# Fitting a minibinder to a Nitrospirota phosphoesterase

The target surface considered here belongs to a phosphoesterase from Nitrospirota. It includes a loop rich in aromatic and aliphatic side chains, a short stretch of charged helix, and neighbouring strands bearing arginine and lysine. The binder is a miniprotein of 80 residues.

Target sequence: MRIGVLSDTHASGLSPGVIEKLKGLNLNLIIHCGDYTHINVVHQLKALANFYGVAGNMDPPEIREILKEKEIIEVEGRKIGIFHRYGLFFTDRKLENIFKDEEIDIYLHGHTHRLRKERKGDVYYLNPGPFPKSMFIVSLEKDKEIEVDVLRKNQGY

Starting binder sequence: QEYFLEDEWDDEEHVREARREISPEAMRETLQELLEEAEDPELRRQLRRLLRLQERDPEAPYRPENMRELRRIVRGINRE

In silico complex, binder last:
């Protein structure tokens, strides 16, 4: 399973060039960690692949009506916790507490606009940075190592 | 796992976002929660300084230099 992980887009829409590049990645799933800022971004992403997303702190009521602030999904036997991280100074302990003893394999978040690819033990903490400047491709397959590839604008799409 | 982008964030943009998102009361609560969480004595001293500044001037934590210090403190706590 190839998962595109995006965040912090802050746009009225994705350009046709960005959409075409996303199509070329052959993603099975798109996860967006919040701060689309316009509903058109949500609609465009849903048209490209299966989609999960959470609302971020800059998202208008229109987006908050259709997206939760927190999501837990299971993909290929891994639990993925998705939360934008409200508050500019939100710690990993608070992020973990949001999911309350859930056995999360991958925490996906946004907000800081900083690319983060960190592993603590067998748990991943991922922030893809602001899309389309950067994103992840997360490759999940049952009973295989988690693979996280970083794509930067002009380096992989 | 060792892969971080440098901070590309515009400090003024972060200040504006923080000012919209976090009230002075919420900022004080945030600083207090960080202090409870921090174990490193240096991080704790830095947080206590920010709390004292905030007590005298509720806008002080939003200044760019203090916002940068707060980001460093959070990264330090996450490494504990």
């Amino acid at each position: 399973m190839r998962i595109g992980v995006l965040s912090d887009t802050h746009a009225s829409g994705l350009s046709p060039g960005v959409i075409e590049k996303l199509k070329g990645l052959n993603l099975n799933l798109i996860i967006h960690c919040g701060d689309y800022t316009h509903i058109n971004v949500v609609h465009q992403l849903k048209a490209l692949a299966n989609f999960y997303g959470v609302a971020g702190n800059m998202d208008p009521p229109e987006i908050r009506e259709i997206l939760k602030e927190k999501e837990i999904i299971e993909v290929e036997g891994r639990k993925i916790g998705i939360f934008h991280r409200y508050g500019l100074f939100f710690t990993d302990r608070k992020l973990e507490n949001i999911f309350k003893d859930e056995e999360i394999d991958i925490y996906l978040h946004g907000h800081t606009h900083r690319l983060r690819k960190e592993r603590k033990g067998d748990v991943y903490y991922l922030n893809p940075g602001p899309f389309p400047k950067s994103m992840f491709i997360v490759s999940l397959e049952k009973d295989k190592e988690i693979e996280v590839d970083v794509l930067r604008k002009n380096q992989g799409y | 796992q060792e892969y971080f982008l440098e901070d590309e964030w515009d400090d003024e943009e972060h200040v504006r976002e923080a000012r919209r998102e976090i009230s002075p009361e919420a900022m004080r609560e945030t600083l207090q929660e960080l202090l409870e969480e921090a174990e490193d004595p240096e991080l704790r001293r830095q947080l206590r300084r920010l709390l004292r500044l905030q007590e005298r001037d509720p806008e002080a934590p939003y200044r760019p230099e203090n916002m940068r210090e707060l980001r460093r403190i959070v990264r330090g706590i996450n490494r504990e």

Every structure and outcome described here comes from computation, and none from measurement. In each round, a script makes one or more substitutions in the best design so far.

## The binder's loops and fourth helix

Q: Round 1 makes p.Asp7Glu in a binder loop. The starting design cannot be placed reliably on the target, so Asp7 has no known partners. What does a longer acidic side chain do?

A: Predicted binding stays about the same, and the starting design is retained. The variant's placement is also uncertain, leaving no contacts to interpret.

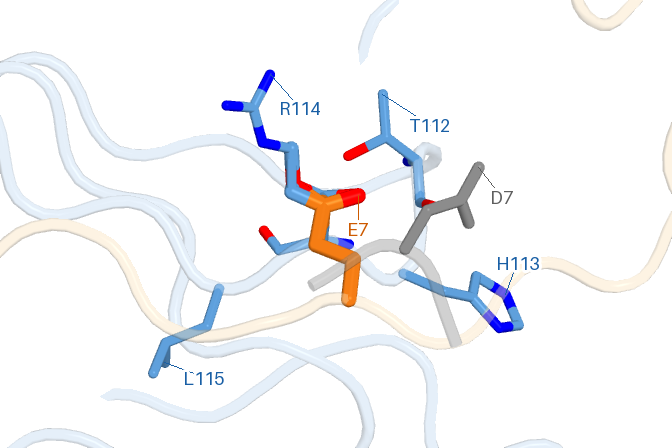
The p.Asp7Glu substitution, with the old side chain in gray, the new one in orange, and target Thr112, His113, Arg114 and Leu115 in blue. These views use one predicted model apiece and draw its polar contacts as dashes; the description keeps to bonds found in a majority of the models.

Q: Round 2 combines p.Arg71Gln and p.Ile77Lys in the fourth helix, where neither original residue has assignable contacts. What follows from removing one positive charge and adding another in place of a hydrophobic side chain?

A: The pair is predicted to impair binding and is dropped. There is still no dependable arrangement of the complex to explain why.

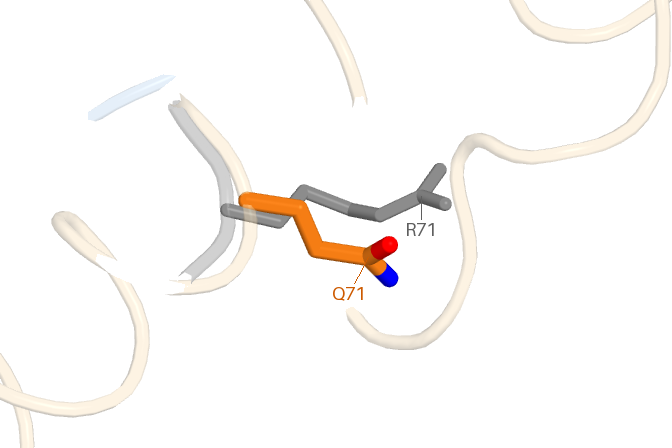
The p.Arg71Gln site with the binders superimposed and no target residue near enough to draw.

Q: Round 3 neutralizes the binder's last side chain with p.Glu80Gln. Any partners of Glu80 are likewise unknown. Does its charge matter?

A: The change is predicted to leave binding much as it is. The binder's position remains unresolved, and the starting design stays.

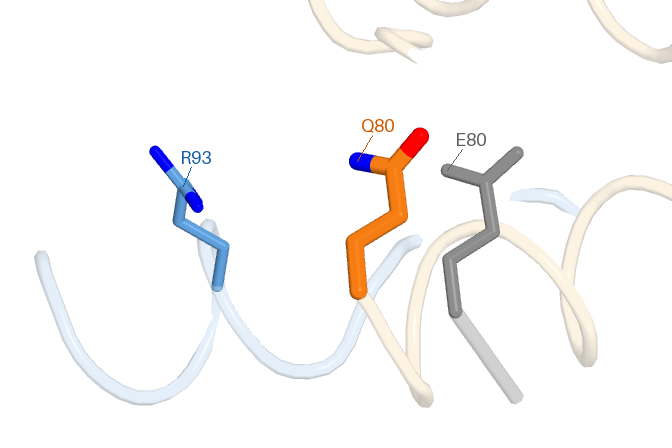
The p.Glu80Gln substitution, shown with target Arg93.

## The binder's strand and the helices alongside the target loop

Q: Round 4 makes p.Leu5Glu in the binder's first strand. Leu5 has no established contacts. How does an acid fare in place of this hydrophobic residue?

A: It is predicted to improve binding greatly, and the variant becomes the best design so far. The complex now has a credible arrangement, with Glu5 lying against target Arg116. An acid may suit this largely basic stretch, although it also sits near the like charge of target Glu118.

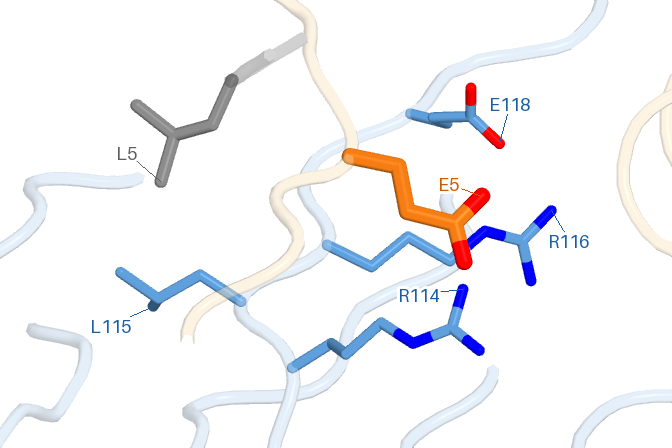
The p.Leu5Glu site with the binders superimposed, showing target Arg114, Leu115, Arg116 and Glu118.

Q: Round 5 pairs p.Glu5Asp with p.Met67Phe. Binder Glu5 rests on target Arg116 near Glu118, while Met67, in the fourth helix, meets target Phe89. What do a shorter acid and a bulkier hydrophobe do?

A: Together they are predicted to destabilize the complex severely, so neither is kept. Asp5 only grazes target Arg114, and Phe67 lies against target Leu88 and Phe89. Binder Gln1, Glu6 and Trp9 lose contacts, while Glu21 finds a hydrogen bond to target Asn57. This suggests that the binder shifts as a whole, and either substitution could be responsible.

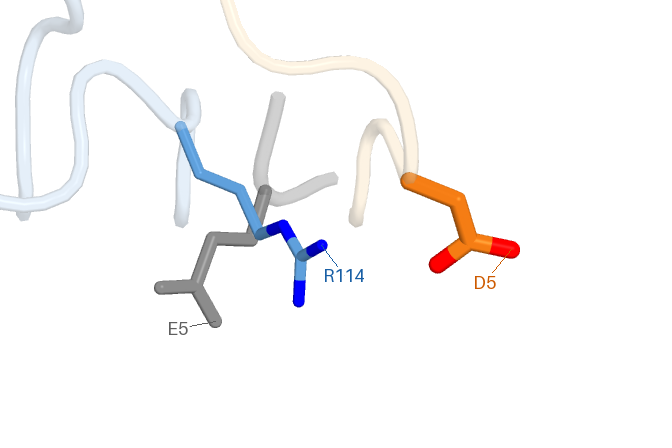
The p.Glu5Asp site with the binders superimposed, showing target Arg114.

Q: Round 6 makes p.Asn78Lys in the fourth helix. Asn78 sits against target Asp92 and hydrogen-bonds to that residue's backbone and to target Tyr86, while its own backbone bonds to target Lys120. What happens with lysine here?

A: The variant is predicted to bind far more weakly and is discarded. It no longer has a reliable placement. Lysine is longer than asparagine, its side chain cannot accept hydrogen bonds, and it would bring positive charge near target Lys120, so it probably disrupts a closely fitted polar site.

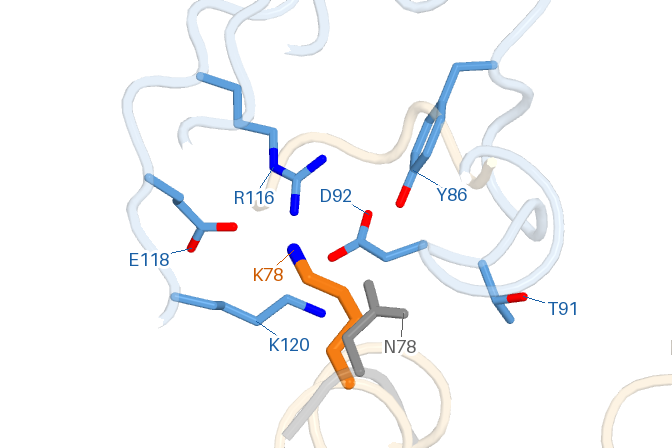
The p.Asn78Lys site with the binders superimposed, showing target residues including Tyr86, Asp92 and Lys120.

Q: Round 7 combines p.Phe4Trp in the strand with p.Glu37His in the second helix. Phe4 contacts target Leu115, Lys117 and Val150 and pairs with the backbone of Lys117. Glu37 lies against target Thr91 and Arg93, hydrogen-bonding to the threonine. How does the complex respond?

A: A large loss of stability is predicted, and the pair is dropped. The binder's position again becomes uncertain. Tryptophan might crowd the strand, or histidine might suit the surroundings of Arg93 less well than an acid, but this round cannot separate the two.

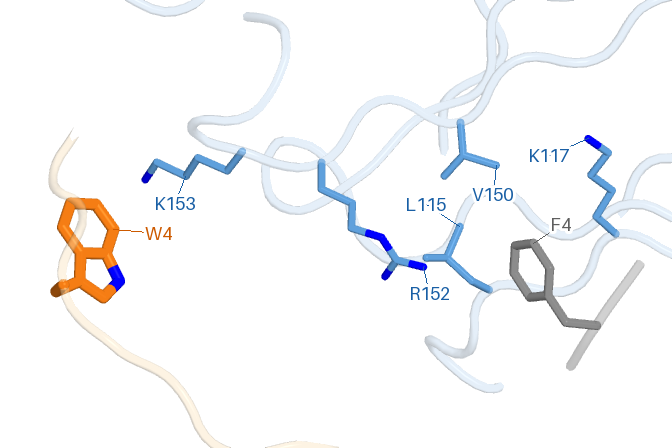
The p.Phe4Trp site with the binders superimposed, showing target residues including Leu115, Lys117 and Val150.

## Around target Leu88, Phe89 and Arg93

Q: Round 8 makes p.His14Tyr and p.Glu17Gln in the first helix. His14 lightly brushes target Leu88, Thr112 and Arg114, and Glu17 just reaches target His111. What is the effect?

A: The pair is predicted to stabilize the complex, and both substitutions are carried forward. Tyr14 settles against target Leu88, which Gln17 also skims. At target Arg114, binder Glu5 gains contact as Trp9 loses it. Better covering of the leucine by an aromatic ring is a plausible reason, though neither substitution is tested alone.

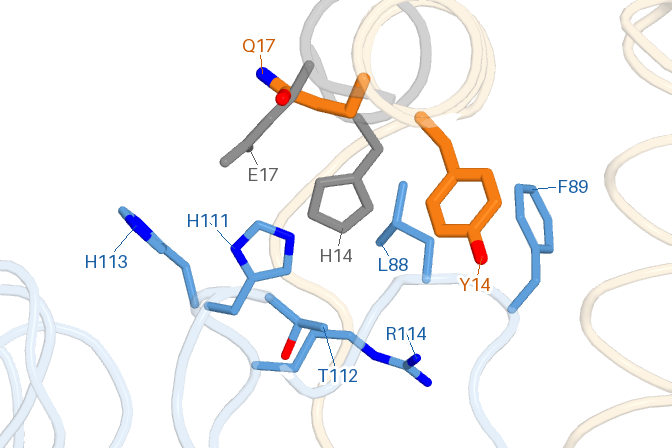
The p.His14Tyr and p.Glu17Gln substitutions, with target residues including Leu88, Phe89, His111 and Arg114.

Q: Round 9 introduces p.Glu39Pro in a loop and p.Leu70Glu in the fourth helix. Glu39 forms a salt bridge with target Arg93, and Leu70 rests on target Phe89. How does this variant compare?

A: It is predicted to bind more weakly and is set aside. Pro39 has no lasting partner, while Glu70 still meets Phe89. The strand also rearranges, with binder Tyr3 gaining a backbone bond to target Arg119 and Gln1 losing contacts. The missing salt bridge and the charge placed against a hydrophobic ring could each contribute.

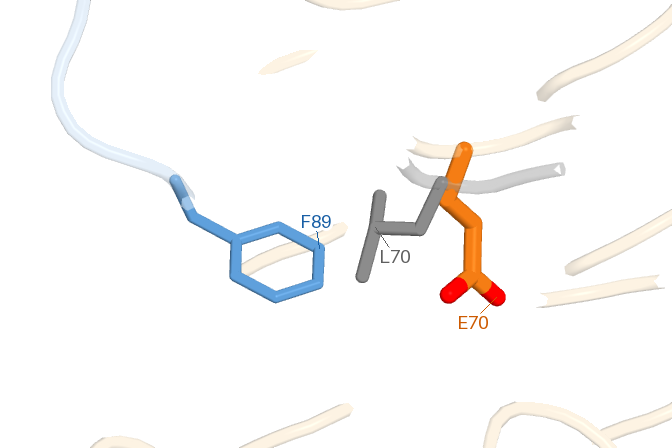
The p.Leu70Glu substitution, shown with target Phe89.

Q: Round 10 reverses the last side chain's charge with p.Glu80Arg. Glu80 has no persistent contact with the target. What does the reversal do?

A: It is predicted to impair binding, so Glu80 stays. Arg80 has no regular partner either, yet binder Gln1, Glu2 and Tyr3 lose contacts with target Val148 or Lys117. Added positive charge may be unwelcome near a basic surface, but local contacts do not explain the result.

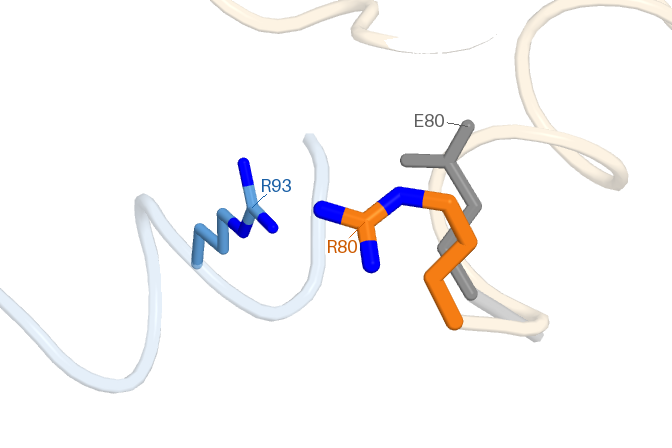
The p.Glu80Arg substitution, shown with target Arg93.

Q: Round 11 makes p.Glu39Asp, shortening the loop residue that forms a salt bridge with target Arg93. How much does its reach matter?

A: Predicted binding is essentially unchanged, and Glu39 is retained. Asp39 makes only glancing contact with Arg93, and binder Glu37 no longer rests on that arginine. The full salt bridge therefore seems dispensable, at least while an acid remains nearby.

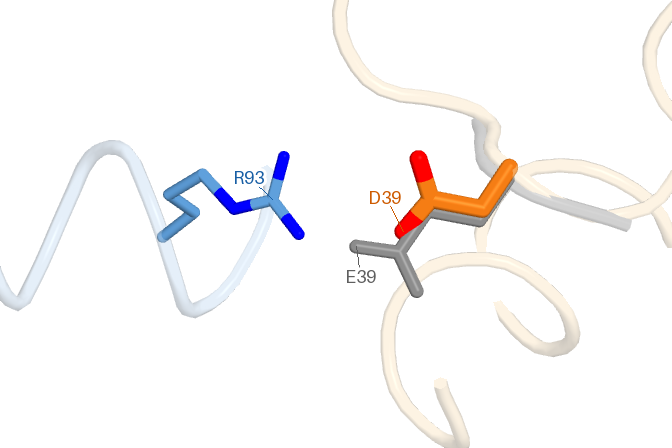
The p.Glu39Asp substitution, shown with target Arg93.

## The paired strands and the binder loops

Q: Round 12 combines p.Phe4Val in the strand with p.Ile22Tyr in a loop. Phe4 lies against target Leu115, Lys117 and Val150, with a backbone bond to Lys117, and Ile22 contacts target Phe89. What comes of shrinking one side chain and enlarging the other?

A: The variant is predicted to bind more tightly and becomes the best design so far. Tyr22 keeps the Phe89 contact and adds a hydrogen bond to that residue's backbone. Val4 now meets target Glu118, binder Tyr3 and Glu5 pair with the backbones of target Arg119 and Lys117, and Glu6 rests on target Arg116, while Gln1 loses contacts.

The strand appears to slide into a new register. Valine's preference for strands and tyrosine's added bond may both help, but their shares are unknown, and a partly similar rearrangement in round 9 accompanies weaker predicted binding.

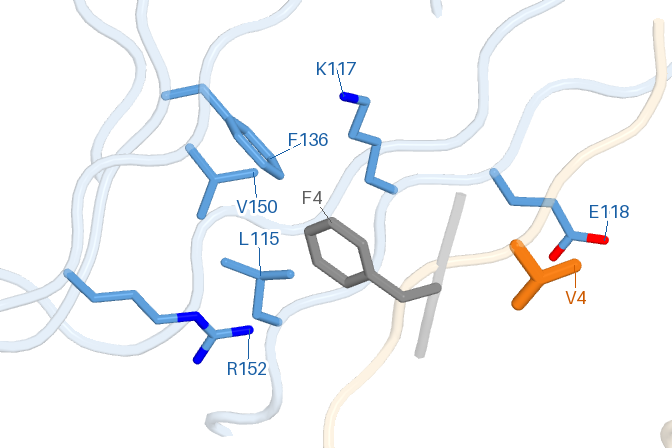
The p.Phe4Val substitution, with target residues including Leu115, Lys117, Glu118 and Val150.

Q: Round 13 makes p.Tyr3Val in the strand. Tyr3 lies across target Lys117 and Arg119 and pairs with the latter's backbone. What happens without its ring?

A: Little changes in predicted binding, and Tyr3 stays. Val3 only brushes Lys117, and binder Glu6 loses its contact with target Arg116. Either those contacts add little, or valine's suitability for a strand offsets their loss.

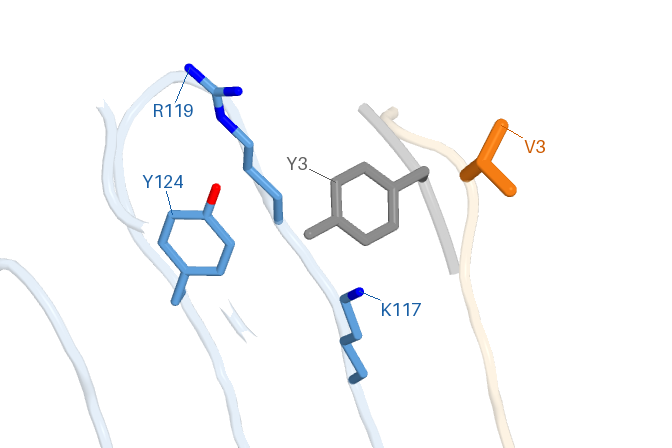
The p.Tyr3Val substitution, shown with target Lys117, Arg119 and Tyr124.

Q: Round 14 joins p.Tyr3Val to p.Asp40Ser. Tyr3 again starts against target Lys117 and Arg119, while loop residue Asp40 has no consistent target partner. What does the combination do?

A: The complex is predicted to be about as stable as before, and neither change is adopted. Val3 now rests on target Glu118, and binder Glu6 again leaves target Arg116. Ser40 makes no lasting contact, which fits a minor role for this position.

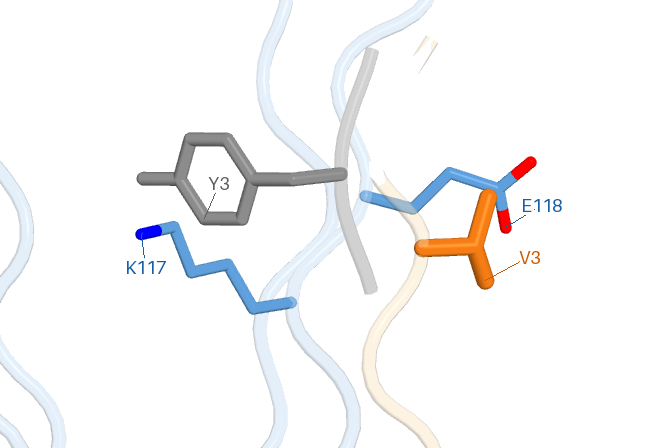
The p.Tyr3Val site in round 14, with the binders superimposed and target Lys117 and Glu118 drawn.

Q: Round 15 couples p.Tyr3Val with p.Trp9Gly. Tyr3 has the same strand contacts, and Trp9, in a loop, lies against target Leu88 and Arg114. How does this pair fare?

A: It is predicted to destabilize the complex and is not kept. Gly9 has no stable contact, and Val3 meets target Glu118. Binder Val4, Glu5 and Glu6 lose contacts along the target strand, although Glu6 gains a salt bridge to target Arg152. Since p.Tyr3Val alone is about neutral, losing tryptophan is the likely cause, perhaps through both reduced packing and a looser loop.

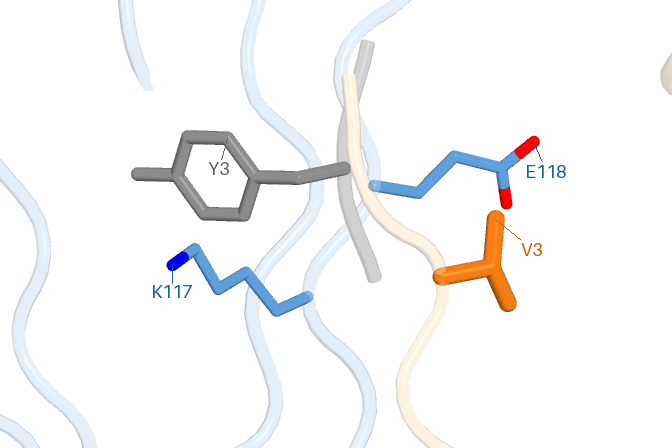
The p.Tyr3Val site in round 15, with the binders superimposed and target Lys117 and Glu118 drawn.

Q: Round 16 makes p.Tyr22Val and p.Leu34Ile. Tyr22 rests on target Phe89 and hydrogen-bonds to its backbone, while Leu34, in the second helix, skims target Phe89 and Thr91. What do two beta-branched replacements do?

A: They are predicted to impair binding sharply and are discarded. Both contact Phe89, but valine's side chain cannot supply the hydrogen bond. Backbone pairing with target Lys117 and Arg119 also disappears, and gains such as a bond from binder Tyr14 to target Arg114 apparently do not compensate. Losing tyrosine may unsettle the binder, though an effect of Ile34 cannot be excluded.

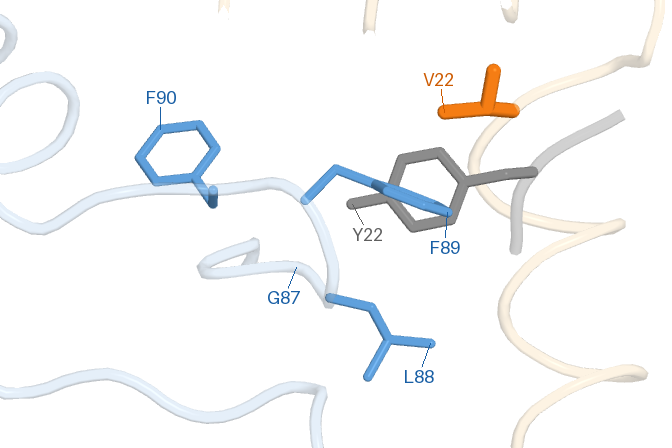
The p.Tyr22Val substitution, shown with target Gly87, Leu88, Phe89 and Phe90.

Q: Round 17 makes two loop substitutions, p.Asp7Phe and p.Tyr22Trp. Asp7 contacts target Arg114 and Leu115, hydrogen-bonds to the Leu115 backbone and forms a salt bridge with target Arg152. Tyr22 contacts target Phe89 and bonds to its backbone. What is the effect of more aromatic bulk?

A: This variant is predicted to bind far more weakly and is dropped. Phe7 lies against target Pro130 and Lys133, away from the aspartate's partners. Trp22 meets target Leu88 and Phe89 without the hydrogen bond. Binder Tyr3 and Val4 lose strand contacts, and Arg75 approaches the like charge of target Arg114. Hydrophobic contact probably cannot replace the lost polar bonds, but the two substitutions are not separated.

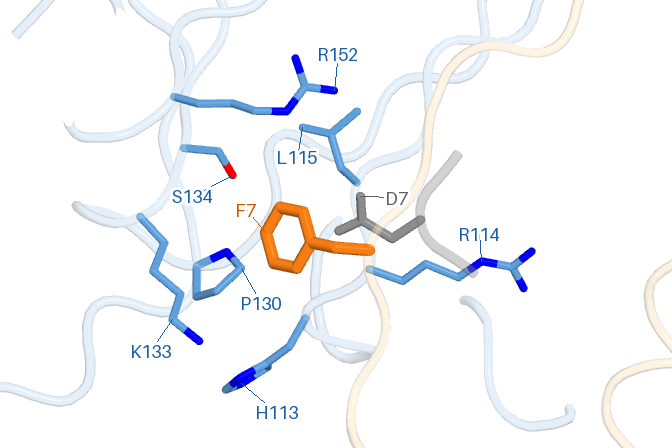
The p.Asp7Phe substitution, with target residues including Arg114, Leu115, Pro130, Lys133 and Arg152.

## The whole interface

The best design overall comes from round 12 and carries p.Phe4Val, p.Leu5Glu, p.His14Tyr, p.Glu17Gln and p.Ile22Tyr. It is predicted to bind far more tightly than the starting design, and its interface is modelled with confidence.

Final binder sequence: QEYVEEDEWDDEEYVRQARREYSPEAMRETLQELLEEAEDPELRRQLRRLLRLQERDPEAPYRPENMRELRRIVRGINRE

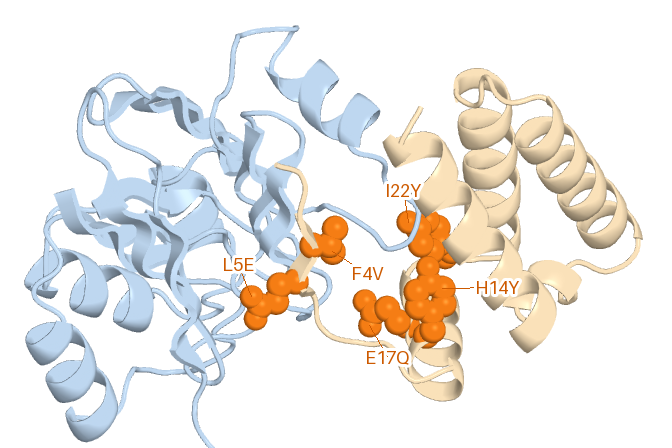
The final complex, with the target in pale blue, the binder in pale orange, and side chains that differ from the start as orange spheres.

The predictions favor a binder that pairs a strand with the target and surrounds its hydrophobic loop. The backbones of binder residues 3, 5 and 7 bond to target Arg119, Lys117 and Leu115. Glutamate at position 5 gives the clearest individual gain, position 4 accommodates valine, and position 3 accepts tyrosine or valine. Around target Leu88 and Phe89, the models favor aromatics at binder positions 9, 14 and 22, with a tyrosine at 22 that can also bond to the backbone. Binder Met27, Met67, Leu70 and Val74 add nonpolar cover for Phe89.

Around this core, acids at binder positions 7, 13, 33 and 39 meet target Arg152, Arg114, Lys94 and Arg93, and position 78 favors asparagine's short, neutral amide. The predictions argue directly against lysine at 78 and arginine at 80, and point against glycine at 9. With less certainty, because the changes come in pairs, they also discourage tryptophan at 4, shortening Glu5, removing the acid at 7 or 37, replacing Tyr22, or placing a charge against target Phe89.